# Shaping a nanobody interface against a bacterial VOC domain-containing protein

The target, a bacterial VOC domain-containing protein, has the sequence: MEMIPPGRLGWLDLTVDAAPEVRDFYSRVIGWKPEGVEMDGYDDFNMLDDTGEPAAGICHRKGMNAGIPPVWIPYFIVEDIETATKQAVRNGGEEVELRREEDGTLVLSILKDPAGAVFALFQSEEMDDEEDED

The starting binder, a 113-residue nanobody (VHH), has the sequence: DVQLVESGGGLVQPGGSLRLSCAASESITIYHSMAWYRQGPGEQRELVAVIIKFNITNYADSVKGRFTISRDNAKNMVYLLMSNLRPEDTAVYYCNRGSGNPWGQGTQVTVSS

Co-folded model of the target and the binder:
């Protein structure tokens, strides 16, 4: 079972107004194949590599994504997203959007660093270690 | 193509709860998107809930606050916890991965007194 360690790039997303046209642009340039992800009345896209694995996301600036800046956003893996998000803010970063589950668990932080660059954080998955009991 | 097997449906009284399960034939990772749909008698299939990358969830307005989508990637399982069920939730429920993936047989949920 391979997991990407904390501190590594884990994902890459682009959220734009002209998502289908941009999807087609990257398909022609990189060779990614889009897989639709149904949203509320439209599809966002997981862009698949030649092995069929998701390589990046291309999303509409609609619905829950309406406030996301239209730049490629790197998603970095951290061990503890609550702690890392607090550290970002305490060190001159800015929150763009935090996403929580209904129980309050933080699952995604979209932030700006002190230079204004946009990035995101998500927490490494530890399911195997935490679910050792049946 | 990912083959999907839905289970956990049944007959339940209004206000009751059910948990639906979806077993996938291929690996589900935190980067994959999975969704639950439903189709009532004579109706078109409609999206109920989606869980996208990083376990970010979104719900149809009609079920928001009552249904919870989740997944266990180690087991290739997706779940739909349905609470406070209403007669209008009666439908065949399907899970699916993405556009163009074949549908499973679904699982019937019936809410009646």
């Amino acid at each position: 079972m391979e997991m990407i360690p904390p501190g590594r790039l884990g994902w890459l997303d682009l959220t734009v107004d002209a998502a289908p046209e941009v999807r087609d642009f990257y398909s022609r340039v990189i060779g990614w194949k889009p897989e639709g992800v149904e949203m509320d009345g439209y599809d966002d896209f997981n862009m698949l590599d030649d092995t069929g694995e998701p390589a990046a996301g291309i999303c509409h600036r609609k619905g829950m994504n309406a406030g996301i800046p239209p730049v490629w956003i790197p998603y970095f893996i951290v061990e503890d997203i609550e702690t890392a998000t607090k550290q970002a803010v305490r060190n001159g970063g800015e929150e763009v959007e935090l996403r929580r589950e209904e129980d309050g668990t933080l699952v995604l932080s979209i932030l700006k660093d002190p230079a204004g660059a946009v990035f995101a954080l998500f927490q490494s998955e530890e399911m195997d270690d935490e679910e050792d009991e049946d | 193509d990912v083959q999907l097997v839905e289970s956990g449906g049944g007959l339940v009284q209004p206000g009751g709860s059910l948990r639906l399960s979806c077993a996938a034939s291929e690996s589900i990772t935190i980067y994959h998107s999975m969704a639950w749909y439903r189709q009532g008698p004579g109706e078109q299939r409609e999206l109920v809930a989606v869980i996208i990358k990083f376990n970010i969830t979104n719900y149809a307005d009609s079920v928001k606050g009552r249904f919870t989508i989740s997944r266990d990637n180690a087991k290739n399982m997706v779940y739909l916890l349905m609470s406070n069920l209403r007669p209008e939730d009666t439908a065949v429920y399907y899970c699916n991965r993405g556009s163009g993936n074949p549908w499973g047989q679904g699982t019937q949920v019936t809410v009646s007194s």

The site on the target combines strands and loops. The strands present aromatic and aliphatic side chains, among them W11, V37, Y75, I77 and F122, alongside the polar N46 and the acidic E35, E38 and D43. The loops contribute residues such as E2, I4, G52, E53, P54 and E125. Numbering is sequential along each chain and follows no antibody scheme.

All structures and changes in binding described here are computed predictions, not measurements. Each design is made from, and compared with, the best design so far, called the parent. The first parent is the starting nanobody, which cannot be placed reliably on the target.

## The three binding loops

The first design edits each of the binder's complementarity-determining regions (CDRs), with I30T in CDR1, Y59V in CDR2 and R97T in CDR3. The predicted verdict is that the set destabilizes binding. The edits trade a hydrophobic side chain, an aromatic ring and a positive charge for smaller groups. Neither design nor parent has a trustworthy pose, so contacts cannot explain the loss, and the starting sequence is kept.

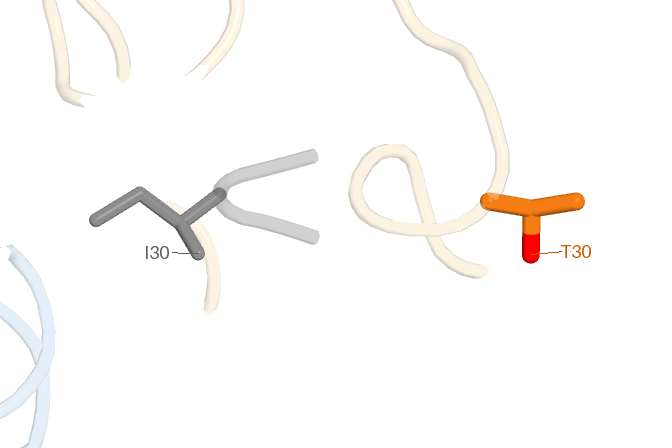
I30T, with the old binder laid onto the new pose, the old side chain gray and the new one orange; target residues, blue in the close-ups, are here too distant to be drawn. Dashes in these pictures mark polar contacts in a single prediction; the text counts only contacts that most of the models share.

The modelled outcome of F54W and N55Y in CDR2, together with R97Y in CDR3, is a loss in engagement of the target. Large aromatic residues can bury much surface, but only where a partner has a matching shape. The placement remains uncertain, leaving no structural explanation, and the edits are dropped.

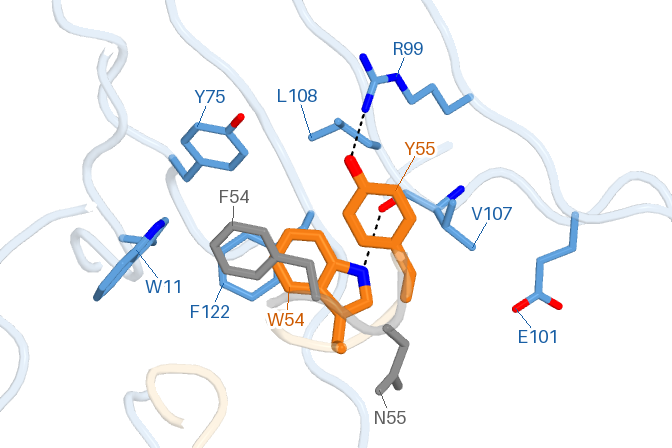
F54W and N55Y, with target residues including W11, Y75, L108 and F122.

## CDR2 and the target's aromatic surface

The single CDR2 edit K53H is predicted to make the nanobody bind the target better. A well-defined pose emerges, in which binder H53 forms a hydrogen bond to target W11 and lies against both W11 and F122. Lysine is flexible and charged, whereas histidine offers a compact, often neutral ring that can pack and hydrogen-bond at once. That combination plausibly suits this aromatic surface, and K53H is carried forward.

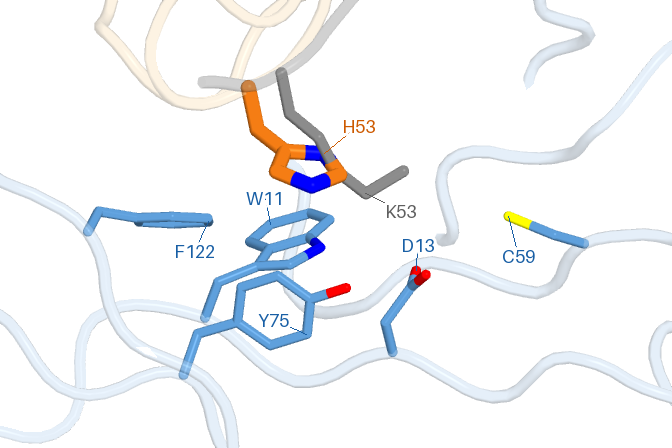
K53H, with target W11, D13, C59, Y75 and F122.

Carrying Y31F in CDR1, F54Y in CDR2 and S99A in CDR3, the modelled complex appears less stable than that of the parent. In the parent, binder Y31 rests against target I4, W11, E53 and P54, and binder F54 against I4, G10, W11, I77 and F122. Binder S99 pairs its backbone with that of target G36 and hydrogen-bonds to D43. Each edit adds or removes only a hydroxyl group, yet the pose becomes uncertain. Losing a polar contact or pushing a hydroxyl into nonpolar surroundings could be responsible, but the effects cannot be separated. The parent stands.

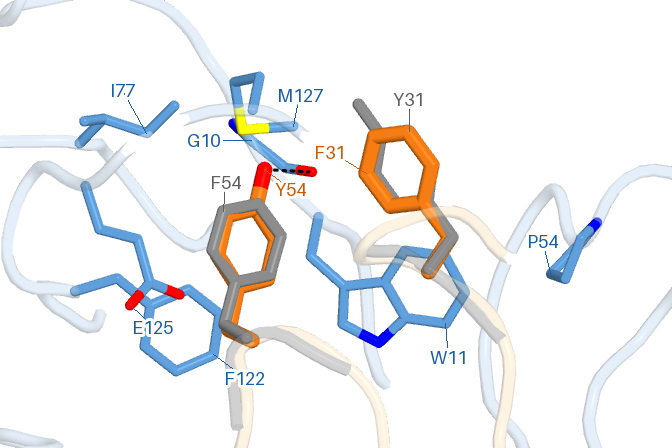
F54Y and Y31F, with target residues including G10, W11, P54, I77 and F122.

With F54L alone in CDR2, predicted affinity improves over the parent. Binder L54 retains contact with target G10 and F122 but gives up the phenylalanine's contacts with I4, W11 and I77. The contacts therefore do not account for the gain, although a smaller hydrophobic side chain may let the loop settle more comfortably. F54L joins K53H in the parent.

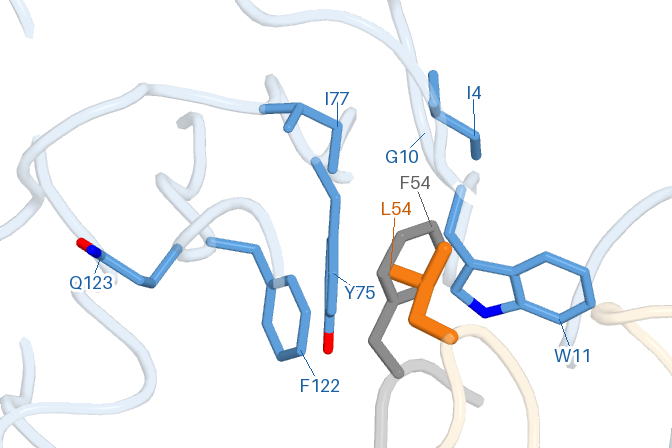
F54L, with target residues including I4, G10, W11, I77 and F122.

## The target strand from E35 to E38

The CDR2 pair V50L and I52K is computed to be stabilizing for binding. Binder V50 has no consistent contact with the target, whereas the longer L50 reaches target V37, a natural pairing of aliphatic side chains. Binder position 52 makes no lasting contact as either isoleucine or lysine. The new packing is the visible change, but added positive charge near an acidic target could also help, so neither edit can take sole credit. Both are retained.

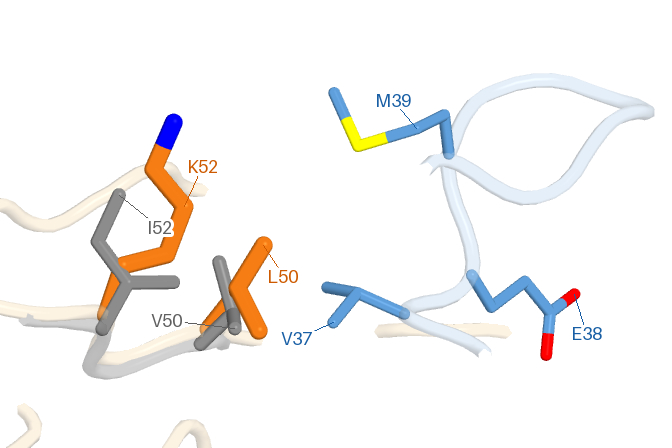
V50L and I52K, with target V37, E38 and M39.

For S33A in CDR1 with S99T and G100S in CDR3, the predicted outcome is improved engagement of the target. Binder A33 still touches target V37 but lacks the serine's hydrogen bond to N46. Binder T99 preserves the backbone pairing with target G36 and the hydrogen bond to D43, while its packing spreads from G36 to V37, E38 and D43. Binder position 100 has no regular partner before or after, and elsewhere binder Y31 gains a hydrogen bond to the backbone of target G10.

Threonine keeps serine's hydroxyl and adds a methyl group, which makes a closer fit to the strand an attractive explanation, though one not tested in isolation. All three edits pass into the parent.

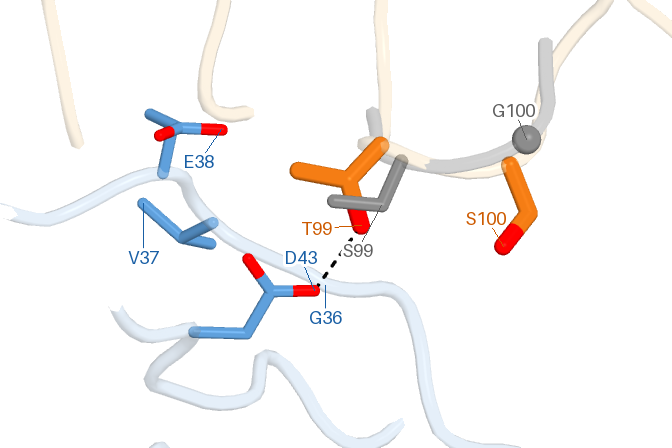
S99T and G100S, with target G36, V37, E38 and D43.

Together, L54I in CDR2 and T99N in CDR3 are expected to make the nanobody bind far worse. The parent sets L54 against target F122 and T99 along the strand around G36, but the edited design has no dependable pose. Isoleucine moves the side-chain branch next to the backbone, and asparagine replaces threonine's hydroxyl and methyl with an amide. Either change in shape might spoil a close fit, even though broad polarity is conserved. Neither is kept.

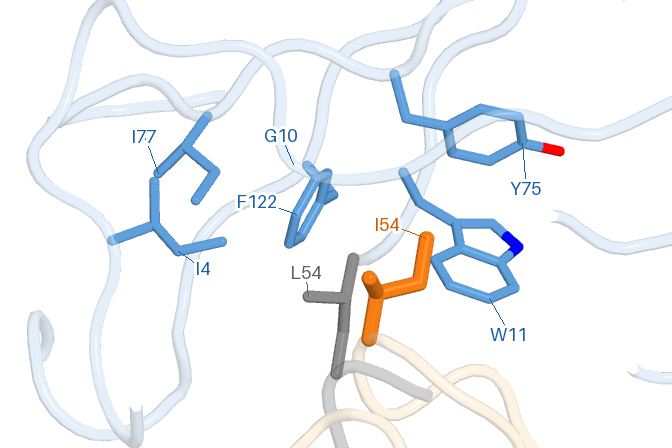
L54I, with target I4, G10, W11, Y75, I77 and F122.

## CDR1 and the target's loops

With I30Y in CDR1 and L50F in CDR2, the predicted complex appears much less stable than that of the parent. Binder I30 lies against target E2 and hydrogen-bonds to it through its own backbone, whereas Y30 contacts I4 instead. Binder F50 loses the leucine's packing with target V37 and only grazes E38. Both rings thus displace existing contacts, suggesting that the extra bulk fits poorly at one or both positions. The parent is unchanged.

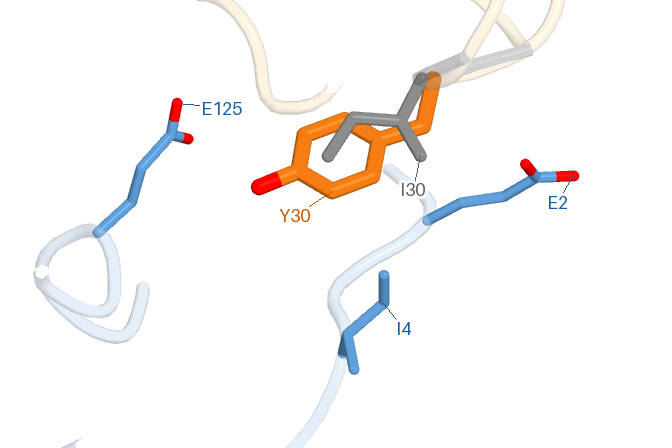
I30Y, with target E2, I4 and E125.

Predicted affinity for the design with T29I and I30S in CDR1 and G98N in CDR3 declines steeply from the parent. Beforehand, binder T29 rests on target E53, I30 engages target E2, and G98 lightly brushes target E35 and G36. Afterwards the binder cannot be placed with confidence. Swapping polar and nonpolar character in CDR1 may disturb its contacts, and a side chain at position 98 may crowd the strand, but the cause is unresolved. The edits are discarded.

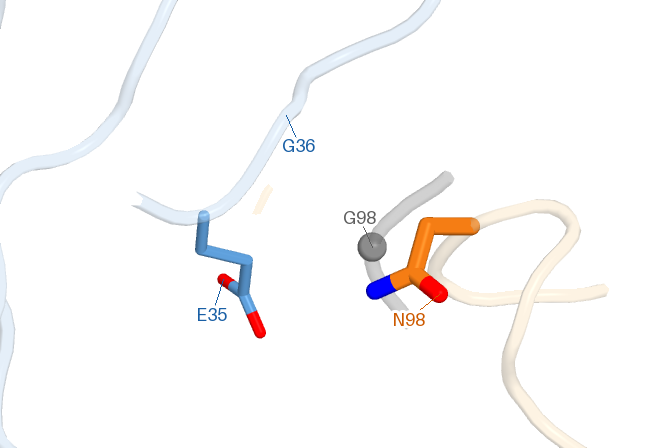
G98N, with target E35 and G36.

The computed verdict on the CDR1 edits I30R and H32I is that they strongly destabilize binding. In the parent, I30 meets target E2, while H32 hydrogen-bonds to the backbone of target G52 and leans on P54. No reliable pose survives the edits. The isoleucine side chain cannot form histidine's hydrogen bond, and any attraction between arginine and target E2 is evidently not enough to rescue the pair. The parent is retained.

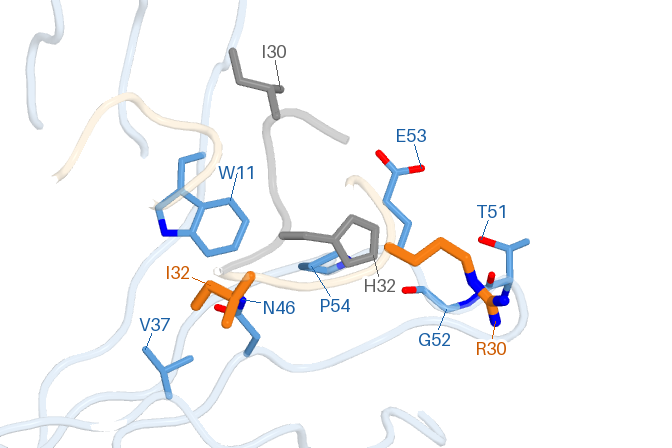
H32I and I30R, with the variant laid onto the parent's pose, beside target residues including W11, G52, E53 and P54.

Combining T29H in CDR1 with T99M in CDR3 brings a large loss in predicted engagement. The parent's threonines contact target E53 and the strand around G36, respectively, whereas the new design has no settled position. Methionine is longer than threonine and has no hydroxyl to offer target D43. Every design that puts alanine, asparagine or methionine at binder position 99 fares worse, which suggests a preference for a small hydroxyl-bearing residue, although each also carries other edits. This pair is set aside.

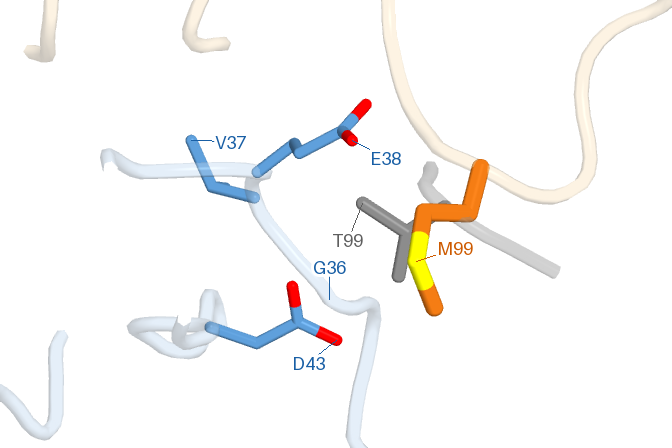
T99M, with target G36, V37, E38 and D43.

## Polar contacts across the interface

On its own, R97H in CDR3 is predicted to make the nanobody bind worse. Binder R97 lies against target E35 and forms a salt bridge with it. H97 manages only a hydrogen bond to the same residue, and a new contact between binder N73 and target E2 does not make up the difference. Arginine's reach and positive charge probably matter here, a reading compatible with the earlier designs containing R97T and R97Y. R97 stays.

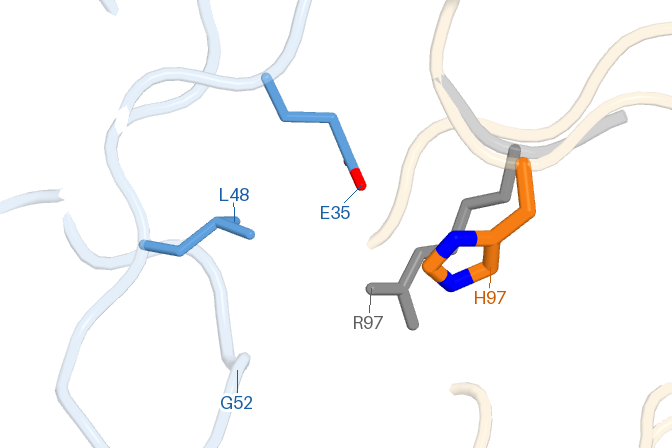
R97H, with target E35, L48 and G52.

Carrying H32F in CDR1 and H53R in CDR2, the modelled complex appears far less stable than that of the parent. The parent's histidines each combine packing with a hydrogen bond, H32 at target P54 and G52, and H53 at target W11. With both replaced, the pose is no longer well defined. Phenylalanine keeps a ring but lacks its nitrogens, while arginine returns a long cation to the position where lysine fares worse than histidine. Either could contribute, and neither is adopted.

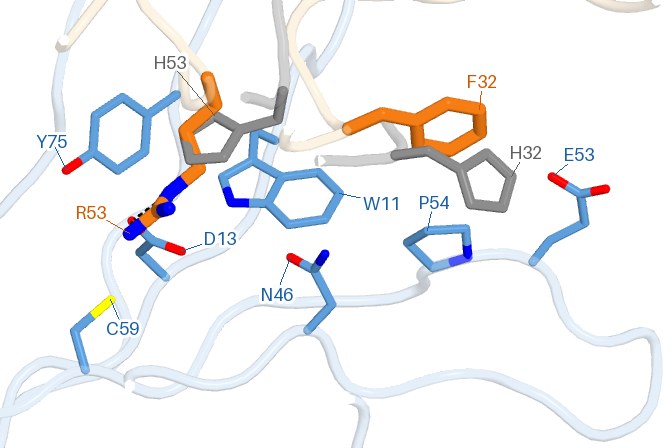
H53R and H32F, with target residues including W11, D13, N46, E53 and P54.

With N55P in CDR2, predicted affinity falls far below that of the parent. Binder N55 sits against target E125 and hydrogen-bonds to it, whereas the proline design cannot be positioned reliably. Proline removes both the side-chain amide and the backbone NH, and it restricts backbone geometry. The loss may therefore reflect a distorted loop as well as a missing bond. N55 is kept.

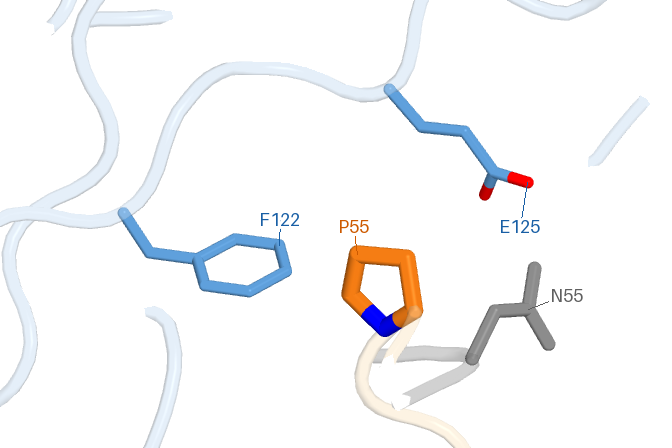
N55P, with the variant laid onto the parent's pose, beside target F122 and E125.

The CDR1 edit A33T is computed to be roughly neutral for binding. Binder T33 maintains contact with target V37 and recovers the hydrogen bond to N46 seen with serine, while binder T29 gains one to target E53. In exchange, binder Y31 loses its bond to the backbone of target G10, and binder L50 loses contact with V37. These changes appear to offset one another, so a new hydrogen bond need not bring a net gain. The parent keeps A33.

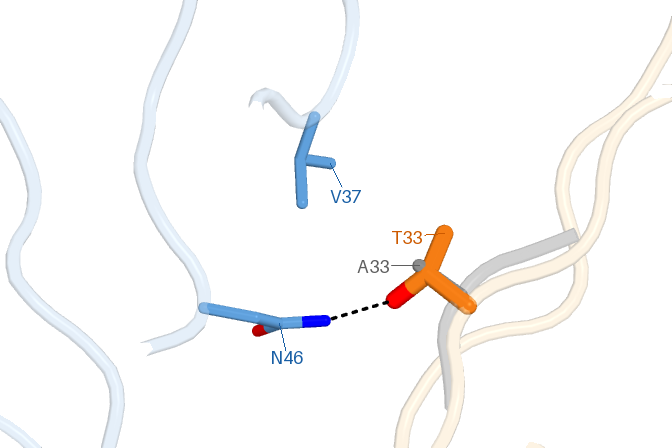
A33T, with target V37 and N46.

## The interface as a whole

The best design carries S33A, V50L, I52K, K53H, F54L, S99T and G100S. Its interface is confidently modelled, and it is predicted to bind far better than the starting nanobody.

Its sequence is: DVQLVESGGGLVQPGGSLRLSCAASESITIYHAMAWYRQGPGEQRELVALIKHLNITNYADSVKGRFTISRDNAKNMVYLLMSNLRPEDTAVYYCNRGTSNPWGQGTQVTVSS

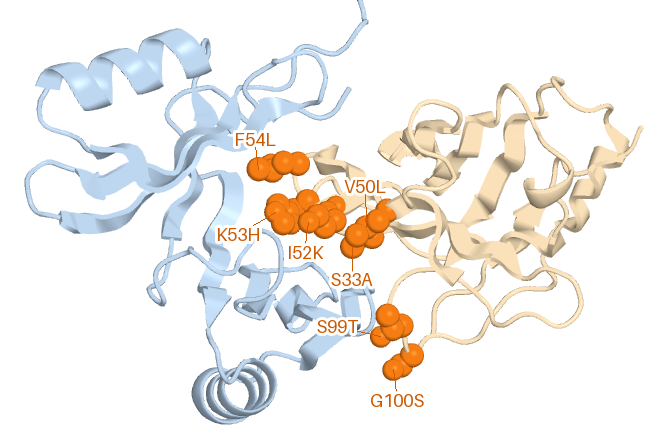
The whole final complex, with the target pale blue, the binder pale orange and the side chains that differ from the start shown as orange spheres.

At the target's aromatic surface, the predictions favor histidine at binder position 53, packing and hydrogen-bonding with W11, and leucine at 54 against F122. Single edits support both choices. Binder I56 also covers target F122, and binder Y31 spans I4, W11, E53 and P54 while bonding to the G10 backbone.

Along the acidic strand, they favor arginine at binder position 97 for the salt bridge to target E35. Evidence from combined edits points to a small hydroxyl-bearing residue at 99, preferably threonine, facing target G36 and D43, and to leucine at 50 against V37. Alanine and threonine serve about equally at binder position 33, and the framework residue L47 adds packing with target E38.

At the target's loops, the predictions favor keeping binder T29 against E53, the aliphatic I30 against E2, the hydrogen-bonding ring of H32 at G52 and P54, and the amide of N55 at E125. They argue directly against proline at binder position 55 and histidine at 97. Less certainly, because the edits come in groups, they disfavor aromatic bulk at 30 and 50, tryptophan, tyrosine or isoleucine at 54, nonpolar replacements at 32, arginine at 53 and asparagine at 98. Overall, they favor moderately sized side chains that pack closely while preserving the interface's hydrogen bonds and charge pairing.